# Fitting a minibinder to ThiS, swap by swap

The surface covered by this binder was a largely hydrophobic stretch of beta strands, with a glutamate at one side and a rim of loops and a short helix. It belonged to the thiamine biosynthesis protein ThiS from Betaproteobacteria.

Target sequence: MRVIVNQIEQQVAEKSSISDVLSLIEAKIPYAVAVNLQFVPKTMHAHHLLNEGDQLEVIAPVTGG

Starting minibinder, 85 residues: DSELIEFIKSFAKSGSRIGQLLYKIVEKYLNGELSDEELKQISLNKLETILNVLKEIYEDSGNDKYIQMAIDIMKKIIERKKALQ

Computed backbone of the complex, before any changes:
């Protein structure tokens, strides 16, 4: 299935979670996640299954401030 | 303000549209350029999403002072948005 991560299309397996996508893009703490503009707390990342066409925002300070 | 603005600008560099909005509204707030008309066009849900994003990152950053300042600014922006409704 196709999801959009920070405006870049990604091909992922069916029933992928937010955590699966974070591993795929090698996201580095600290960050936060929103799906379709809805904040998803980090305690839910492993359980939140994604759907075709979902728009993920992985928000982080890039300079590591 | 320039160190805070530069720090917040780093959120826009992630490619996230929420990060870009965070940078834009905080920068405009600090420069006195965030109008009531512009604020009316931004949904309360987006503002609250930004606040929750900052709060989660704050925990993982070891209580960064610039993130705390951004949280305080977002709380004021949200209060102003609610007063317009």

The binder's first helix lay against target Ile59 through Val62. The following loop and the start of helix 2 met target Asn6, Gln7 and Glu57, while helix 4 covered the region around target Pro30, Ala32 and Phe39.

A script made each variant by applying one or more swaps to the running best, initially the starting design. All structures, and all verdicts on whether binding rose, fell or held, came from computation rather than measurement.

## 1. Ser16 to Thr, Gln20 to Lys, Val53 to Ala

In the binder's loop, Ser16 hydrogen-bonded to target Glu57 and touched Ile59. Gln20 in helix 2 grazed target Gln7, and Val53 in helix 4 rested on target Ala32 and Ile59. The variant ranked about level with the start and was not kept. Thr16 touched target Asn6 and Glu57 without the hydrogen bond, Lys20 had no steady partner, and Ala53 made only light contact. New contacts from binder Arg17 may have offset the losses.

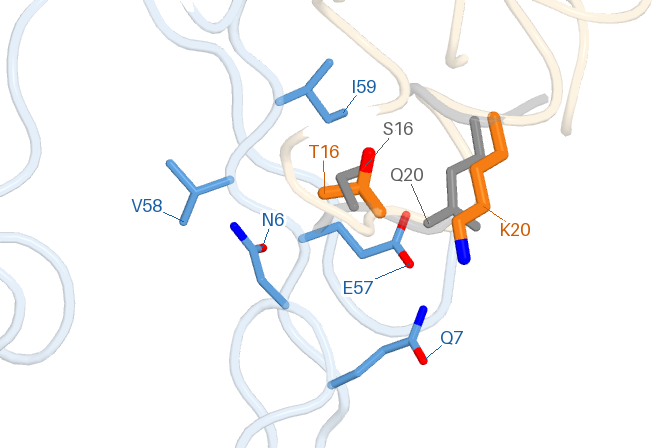
Ser16 to Thr and Gln20 to Lys near target Asn6, Gln7 and Glu57, with old side chains gray, new ones orange and target residues blue. Dashes in these pictures mark polar contacts in a single prediction; some don't hold up in repeat predictions, and the text doesn't count them.

## 2. Thr49 to Phe

Thr49, in helix 4, hydrogen-bonded to the backbone of target Leu37 and leaned on Phe39. The swap was predicted to diminish binding sharply. The ring reached target Ala34 and Phe39 but could not supply that bond, and binder Ile18 lost contact with target Leu37. A small polar side chain probably suited this spot better.

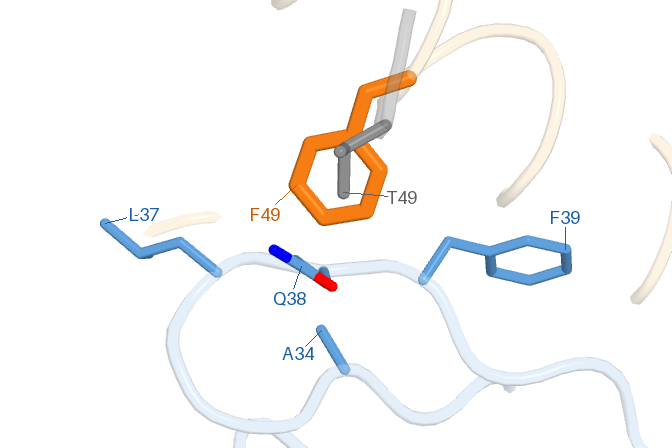
Thr49 to Phe beside target Ala34, Leu37 and Phe39.

## 3. Lys13 to Arg

Lys13, at the end of helix 1, lay against target Val62. With arginine there, the ranking hardly moved and the start remained the running best. The contact persisted, presumably because both side chains offer a long hydrocarbon stem.

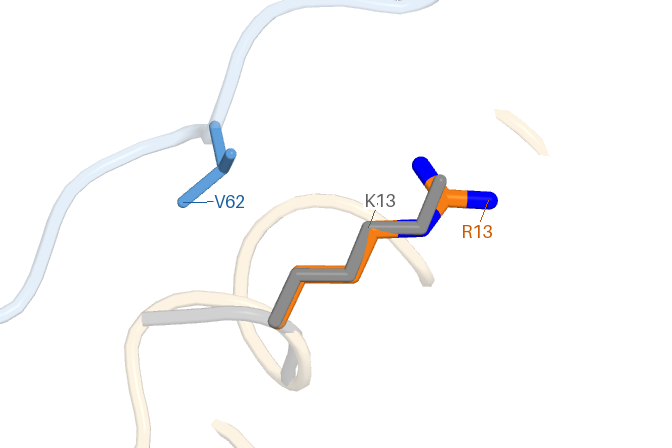
Lys13 to Arg next to target Val62.

## 4. Phe11 to Tyr, Val53 to Asp, Glu56 to Tyr

Phe11 in helix 1 covered target Ile59, Ala60 and Pro61, and Val53 met target Ala32 and Ile59. Glu56 in helix 4 lay along target Phe39, Pro41 and Lys42, bonding to the lysine's backbone. This variant ranked far worse. No reliable bound arrangement emerged, so there were no contacts to interpret. Placing a charged aspartate against hydrophobic surface was one plausible cause.

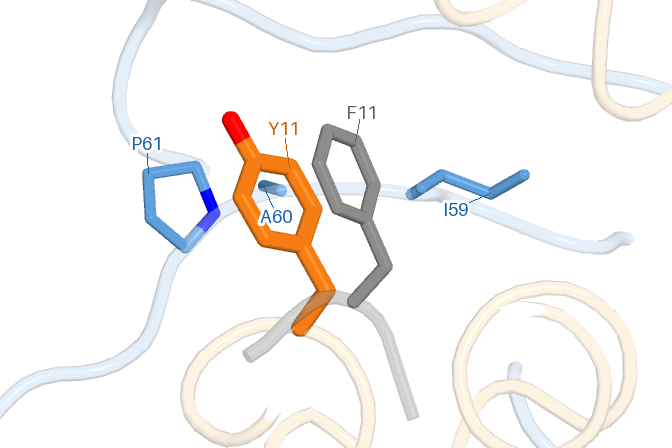
Phe11 to Tyr with target Ile59, Ala60 and Pro61.

## 5. Gln20 to Met

Binder Gln20 only brushed target Gln7. Predicted binding was essentially unchanged, and the swap was not adopted. Methionine made the same faint contact, suggesting that this position contributed little.

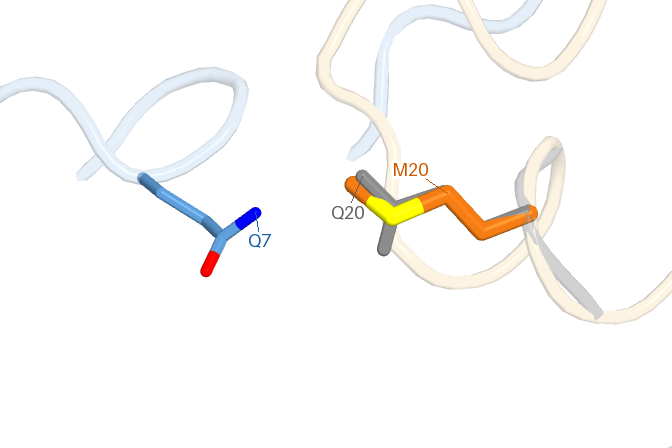
Gln20 to Met near target Gln7.

## 6. Phe7 to His, Phe11 to Gly, Lys46 to Arg

Both helix 1 phenylalanines touched target Pro61, while Lys46 in helix 4 skimmed target Leu37. Together the swaps ranked much worse. His7 shifted to target Val62, Gly11 scarcely reached the target, and Arg46 stayed peripheral. Binder Ser10 also lost its backbone bond to target Val62. Removing both phenyl rings probably loosened the helix's hold.

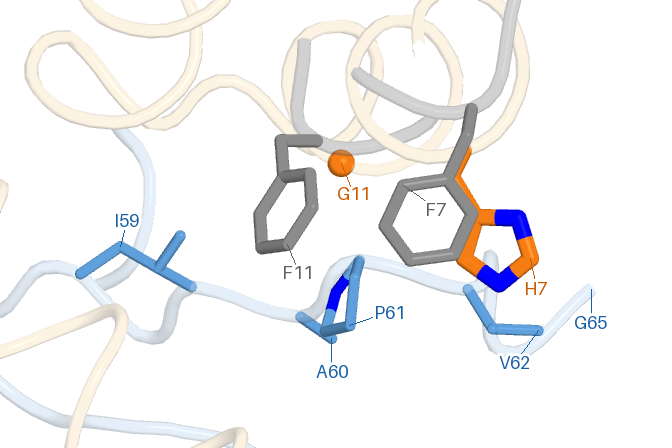
Phe11 to Gly and Phe7 to His against target Ile59 through Val62.

## 7. Ile57 to Asp

The binder's Ile57, in helix 4, nestled among target Pro30, Tyr31, Ala32 and Pro61. Aspartate was predicted to diminish binding greatly. It hydrogen-bonded to the backbone of target Tyr31 and Ala32, but kept packing only against Tyr31. The new bonds apparently could not repay the lost hydrophobic contact and the cost of stripping water from a charge.

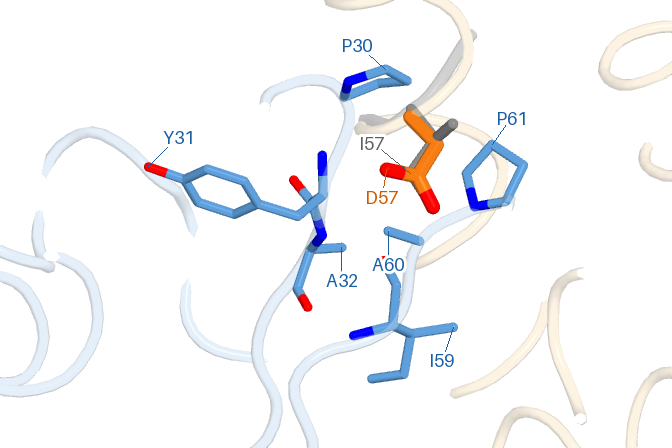
Ile57 to Asp among target Pro30, Tyr31, Ala32 and Pro61.

## 8. Ser10 to Met, Arg17 to His, Glu56 to Ile

Ser10 in helix 1 touched target Pro61 and Val62. Arg17 in helix 2 touched target Gln7 and bonded through its backbone to Glu57, while binder Glu56 bonded to the backbone of target Lys42. The result ranked far worse. Met10 and His17 kept their predecessors' contacts, but Ile56 lost the bond and target Pro41 while gaining Ala32. Binder Ser16 also lost its bond to target Glu57, and Phe11 slipped off target Ile59. Any of these losses could have mattered.

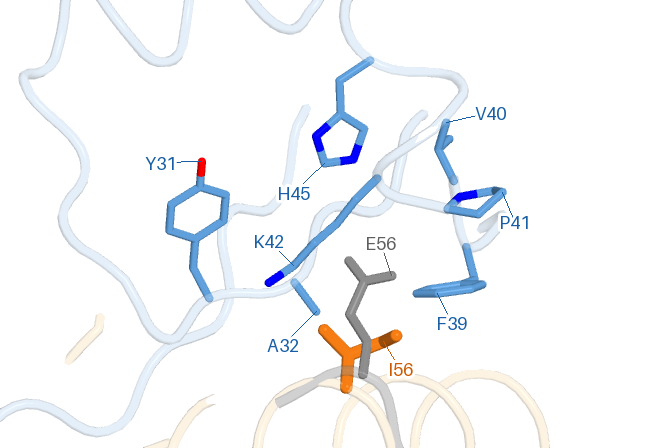
Glu56 to Ile beside target Ala32, Phe39, Pro41 and Lys42.

## 9. Phe11 to Thr

Binder Phe11 spanned target Ile59, Ala60 and Pro61. Threonine ranked worse. It reached only Pro61, and neighboring binder residues lost contacts with target Val62. A short side chain seemed unable to cover the patch as the ring had.

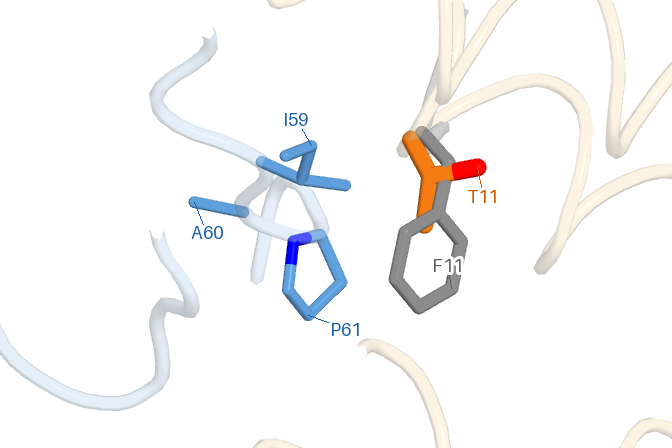
Phe11 to Thr over target Ile59, Ala60 and Pro61.

## 10. Ser14 to Asn

Ser14, in the loop after helix 1, used its backbone to hydrogen-bond to target Asn6. This swap was predicted to boost binding, and the variant became the running best. Asn14 kept that bond, added another to the backbone of target Val58 and touched Val62. The amide's longer reach probably explained the gain, which came even though binder Phe7 and Ser16 lost some packing.

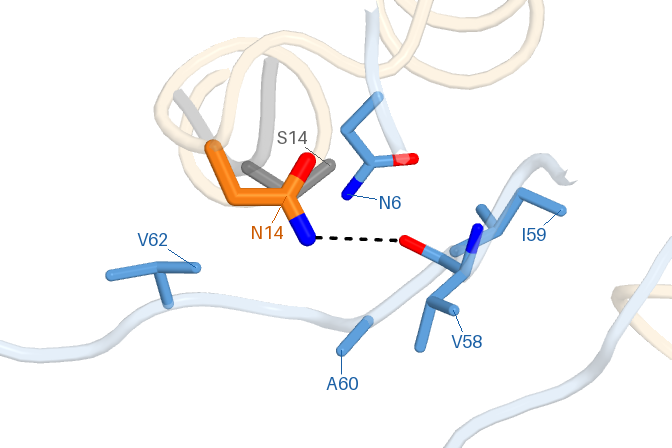
Ser14 to Asn with target Asn6, Val58 and Val62.

## 11. Ser10 to Thr, Ser16 to Thr, Asp60 to Gln

Ser10 shared a backbone bond with target Val62, and Ser16 bonded to target Glu57. Asp60 in helix 4 touched target Ile29 and Pro30 and formed a salt bridge with Lys42. The variant roughly tied with the running best, which stayed in place. Thr10 added a bond to target Val62, Thr16 traded its bond for packing, and Gln60 exchanged the salt bridge for a bond to the backbone of target Tyr31. Gains and losses may have canceled.

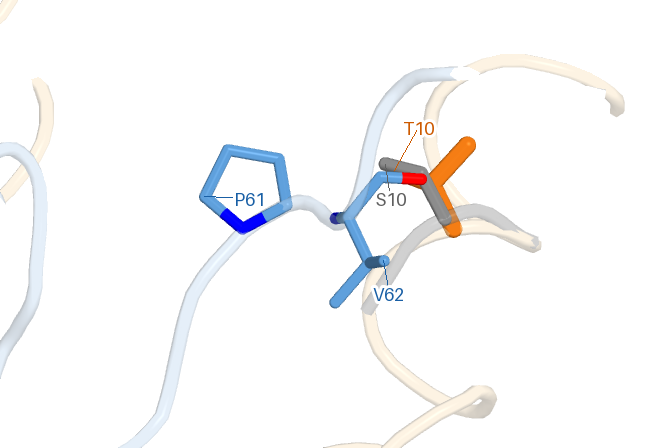
Ser10 to Thr beside target Pro61 and Val62.

## 12. Ser16 to Thr

Here binder Ser16, a hydrogen-bond partner of target Glu57, was changed alone. The variant ranked far worse. Thr16 touched Glu57 without bonding, binder Asn14 lost contacts with target Asn6 and Val62, and binder Ser10 lost its backbone bond. The extra methyl group may have disturbed the loop, at a cost that the accompanying swaps in variants 1 and 11 perhaps masked.

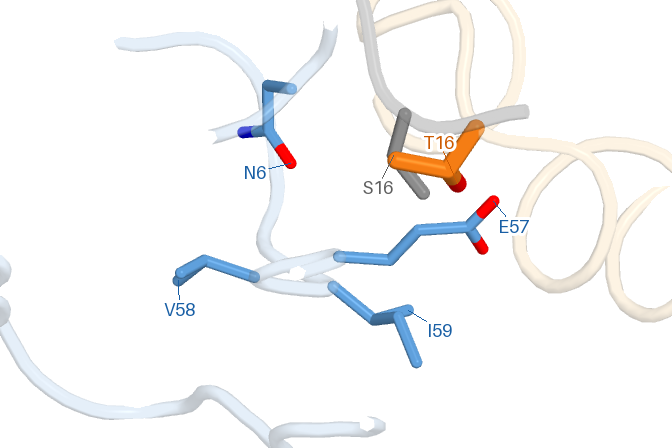
Ser16 to Thr near target Asn6, Glu57 and Ile59.

## 13. Arg17 to Thr

In the running best, Arg17 lay against target Gln7 and hydrogen-bonded to it, while its backbone bonded to target Glu57. The swap was predicted to diminish binding. Thr17 kept the backbone bond and added a side-chain bond to Glu57, but was likely too short to reach Gln7. Binder Asn45 also lost bonds to target Leu37 and Gln38.

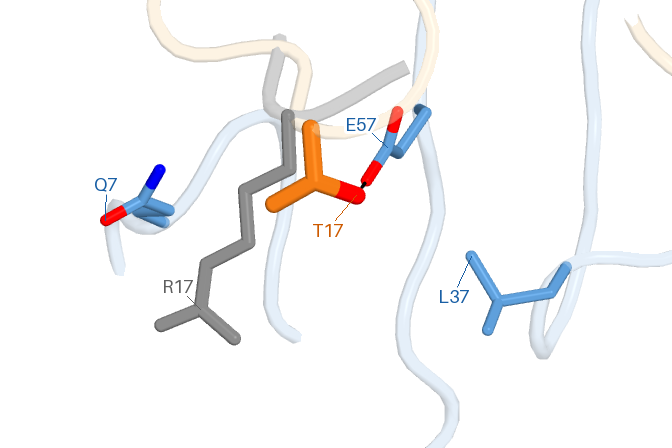
Arg17 to Thr with target Gln7, Leu37 and Glu57.

## 14. Ser16 to Thr, Glu27 to Lys, Ile78 to Val

Ser16 bonded to target Glu57, whereas Glu27 in helix 2 and Ile78 in helix 5 had no lasting target contact. This combination ranked much worse. Lys27 and Val78 stayed off the interface, Thr16 again lacked the bond, and binder Asn14 and Arg17 let go of target Asn6 and Gln7. Variant 12 made threonine the likely cause, though variant 11 tolerated similar losses, so contacts did not fully explain the drop.

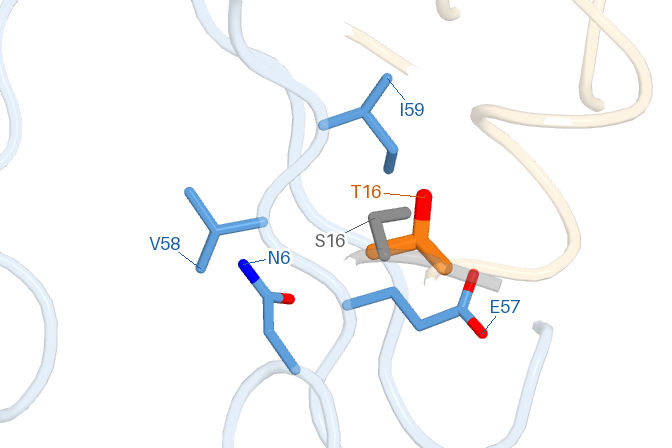
Ser16 to Thr alongside target Asn6 and Glu57 through Ile59.

## 15. Ser10 to Thr, Val53 to Ala, Asp60 to Gln

Ser10 sat on target Pro61 and Val62, Val53 met target Ala32 and Ile59, and Asp60 paired with target Lys42. The variant ranked better, and all three swaps joined Asn14 in the running best. Thr10 preserved serine's contacts, Ala53 retained target Ile59, and Gln60 bonded to the backbone of target Tyr31 in place of the salt bridge. Binder Phe7 regained target Pro61, and binder Ile57 reached target Ile59. The helices may have settled more snugly, but no single swap could be credited.

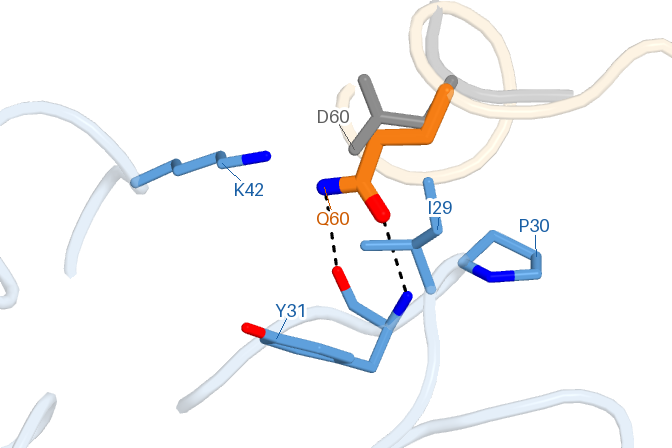
Asp60 to Gln among target Ile29, Pro30, Tyr31 and Lys42.

## 16. Gly15 to Pro, Ile57 to Leu, Gln60 to Asn

Gly15 in the binder's loop grazed target Asn6 and Gln7. Ile57 contacted target Pro30, Tyr31, Ala32 and Ile59, and Gln60 bonded to target Tyr31. These swaps were predicted to diminish binding steeply. Pro15 gained contacts, but Leu57 lost target Ala32 and Ile59, the shorter Asn60 lost its bond, and binder Asn14 no longer bonded to target Asn6. Altered branching, reduced reach and a stiffer loop were all possible causes.

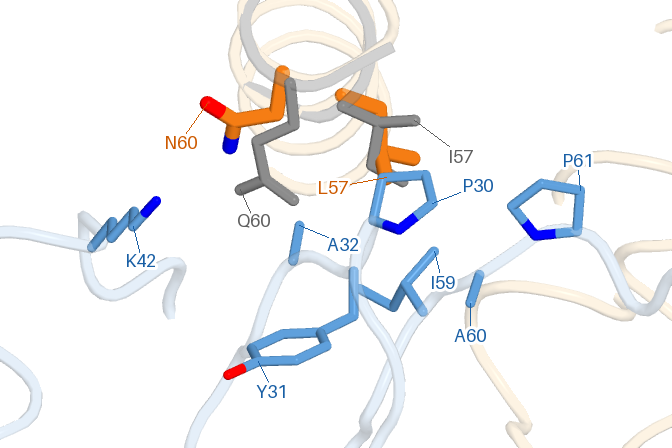
Ile57 to Leu and Gln60 to Asn near target Pro30, Tyr31, Ala32 and Ile59.

## 17. Glu56 to Phe

Binder Glu56 ran along target Phe39, Pro41 and Lys42, hydrogen-bonding to the lysine's backbone. Phenylalanine ranked far worse. It picked up target Ala32 but gave up Pro41 and the bond, as isoleucine had in variant 8. The site appeared to need a polar tip as well as packing.

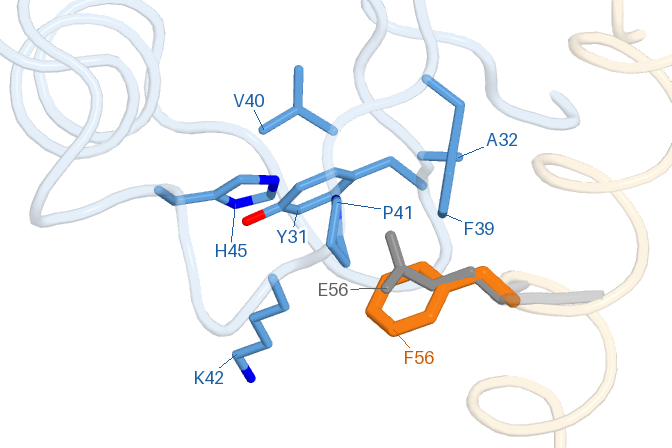
Glu56 to Phe against target Ala32, Phe39, Pro41 and Lys42.

## The overall best design

Variant 15 was the overall best and ranked better than the start. It carried Ser10 to Thr, Ser14 to Asn, Val53 to Ala and Asp60 to Gln, and its interface was predicted with confidence.

Final sequence: DSELIEFIKTFAKNGSRIGQLLYKIVEKYLNGELSDEELKQISLNKLETILNALKEIYEQSGNDKYIQMAIDIMKKIIERKKALQ

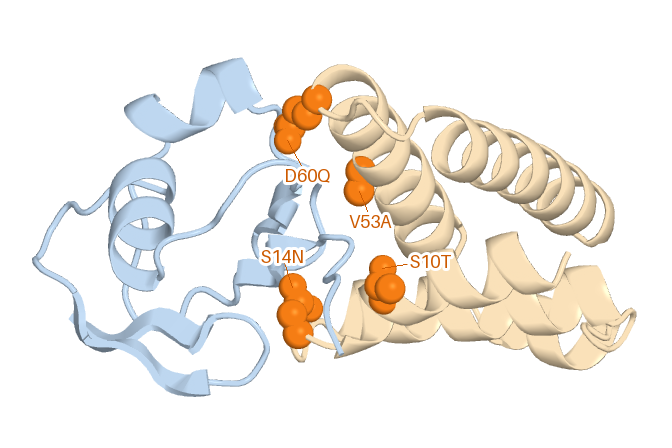
The whole final complex, with the target pale blue, the binder pale orange and side chains that differ from the start as orange spheres.

## What ThiS wants from a binder

The predictions favored hydrophobic cover over target Ala32, Ile59 and Pro61. On the binder, that meant a large ring at position 11 and isoleucine at 57, supported by Phe7 and by Ile18, which was never varied. Shrinking position 11 or putting a negative charge at 57 was costly.

Around that core, they favored polar side chains able to reach the target's backbone: binder Asn14 to target Val58, Thr49 to target Leu37, and Glu56 to target Lys42. Asn14 was the only swap to improve the ranking alone, while phenylalanine at 49 or 56 lowered it greatly. Binder Gln60 made a similar bond to target Tyr31, but its gain came together with Thr10 and Ala53.

Facing target Glu57 and Gln7, the preferred binder residues were a small serine at 16 and a long arginine at 17, and threonine alone at either position ranked worse. Binder positions 13 and 20 tolerated the swaps tried. Overall, the predictions favored keeping the hydrophobic center filled and avoiding bulk that displaced the hydrogen bonds around it.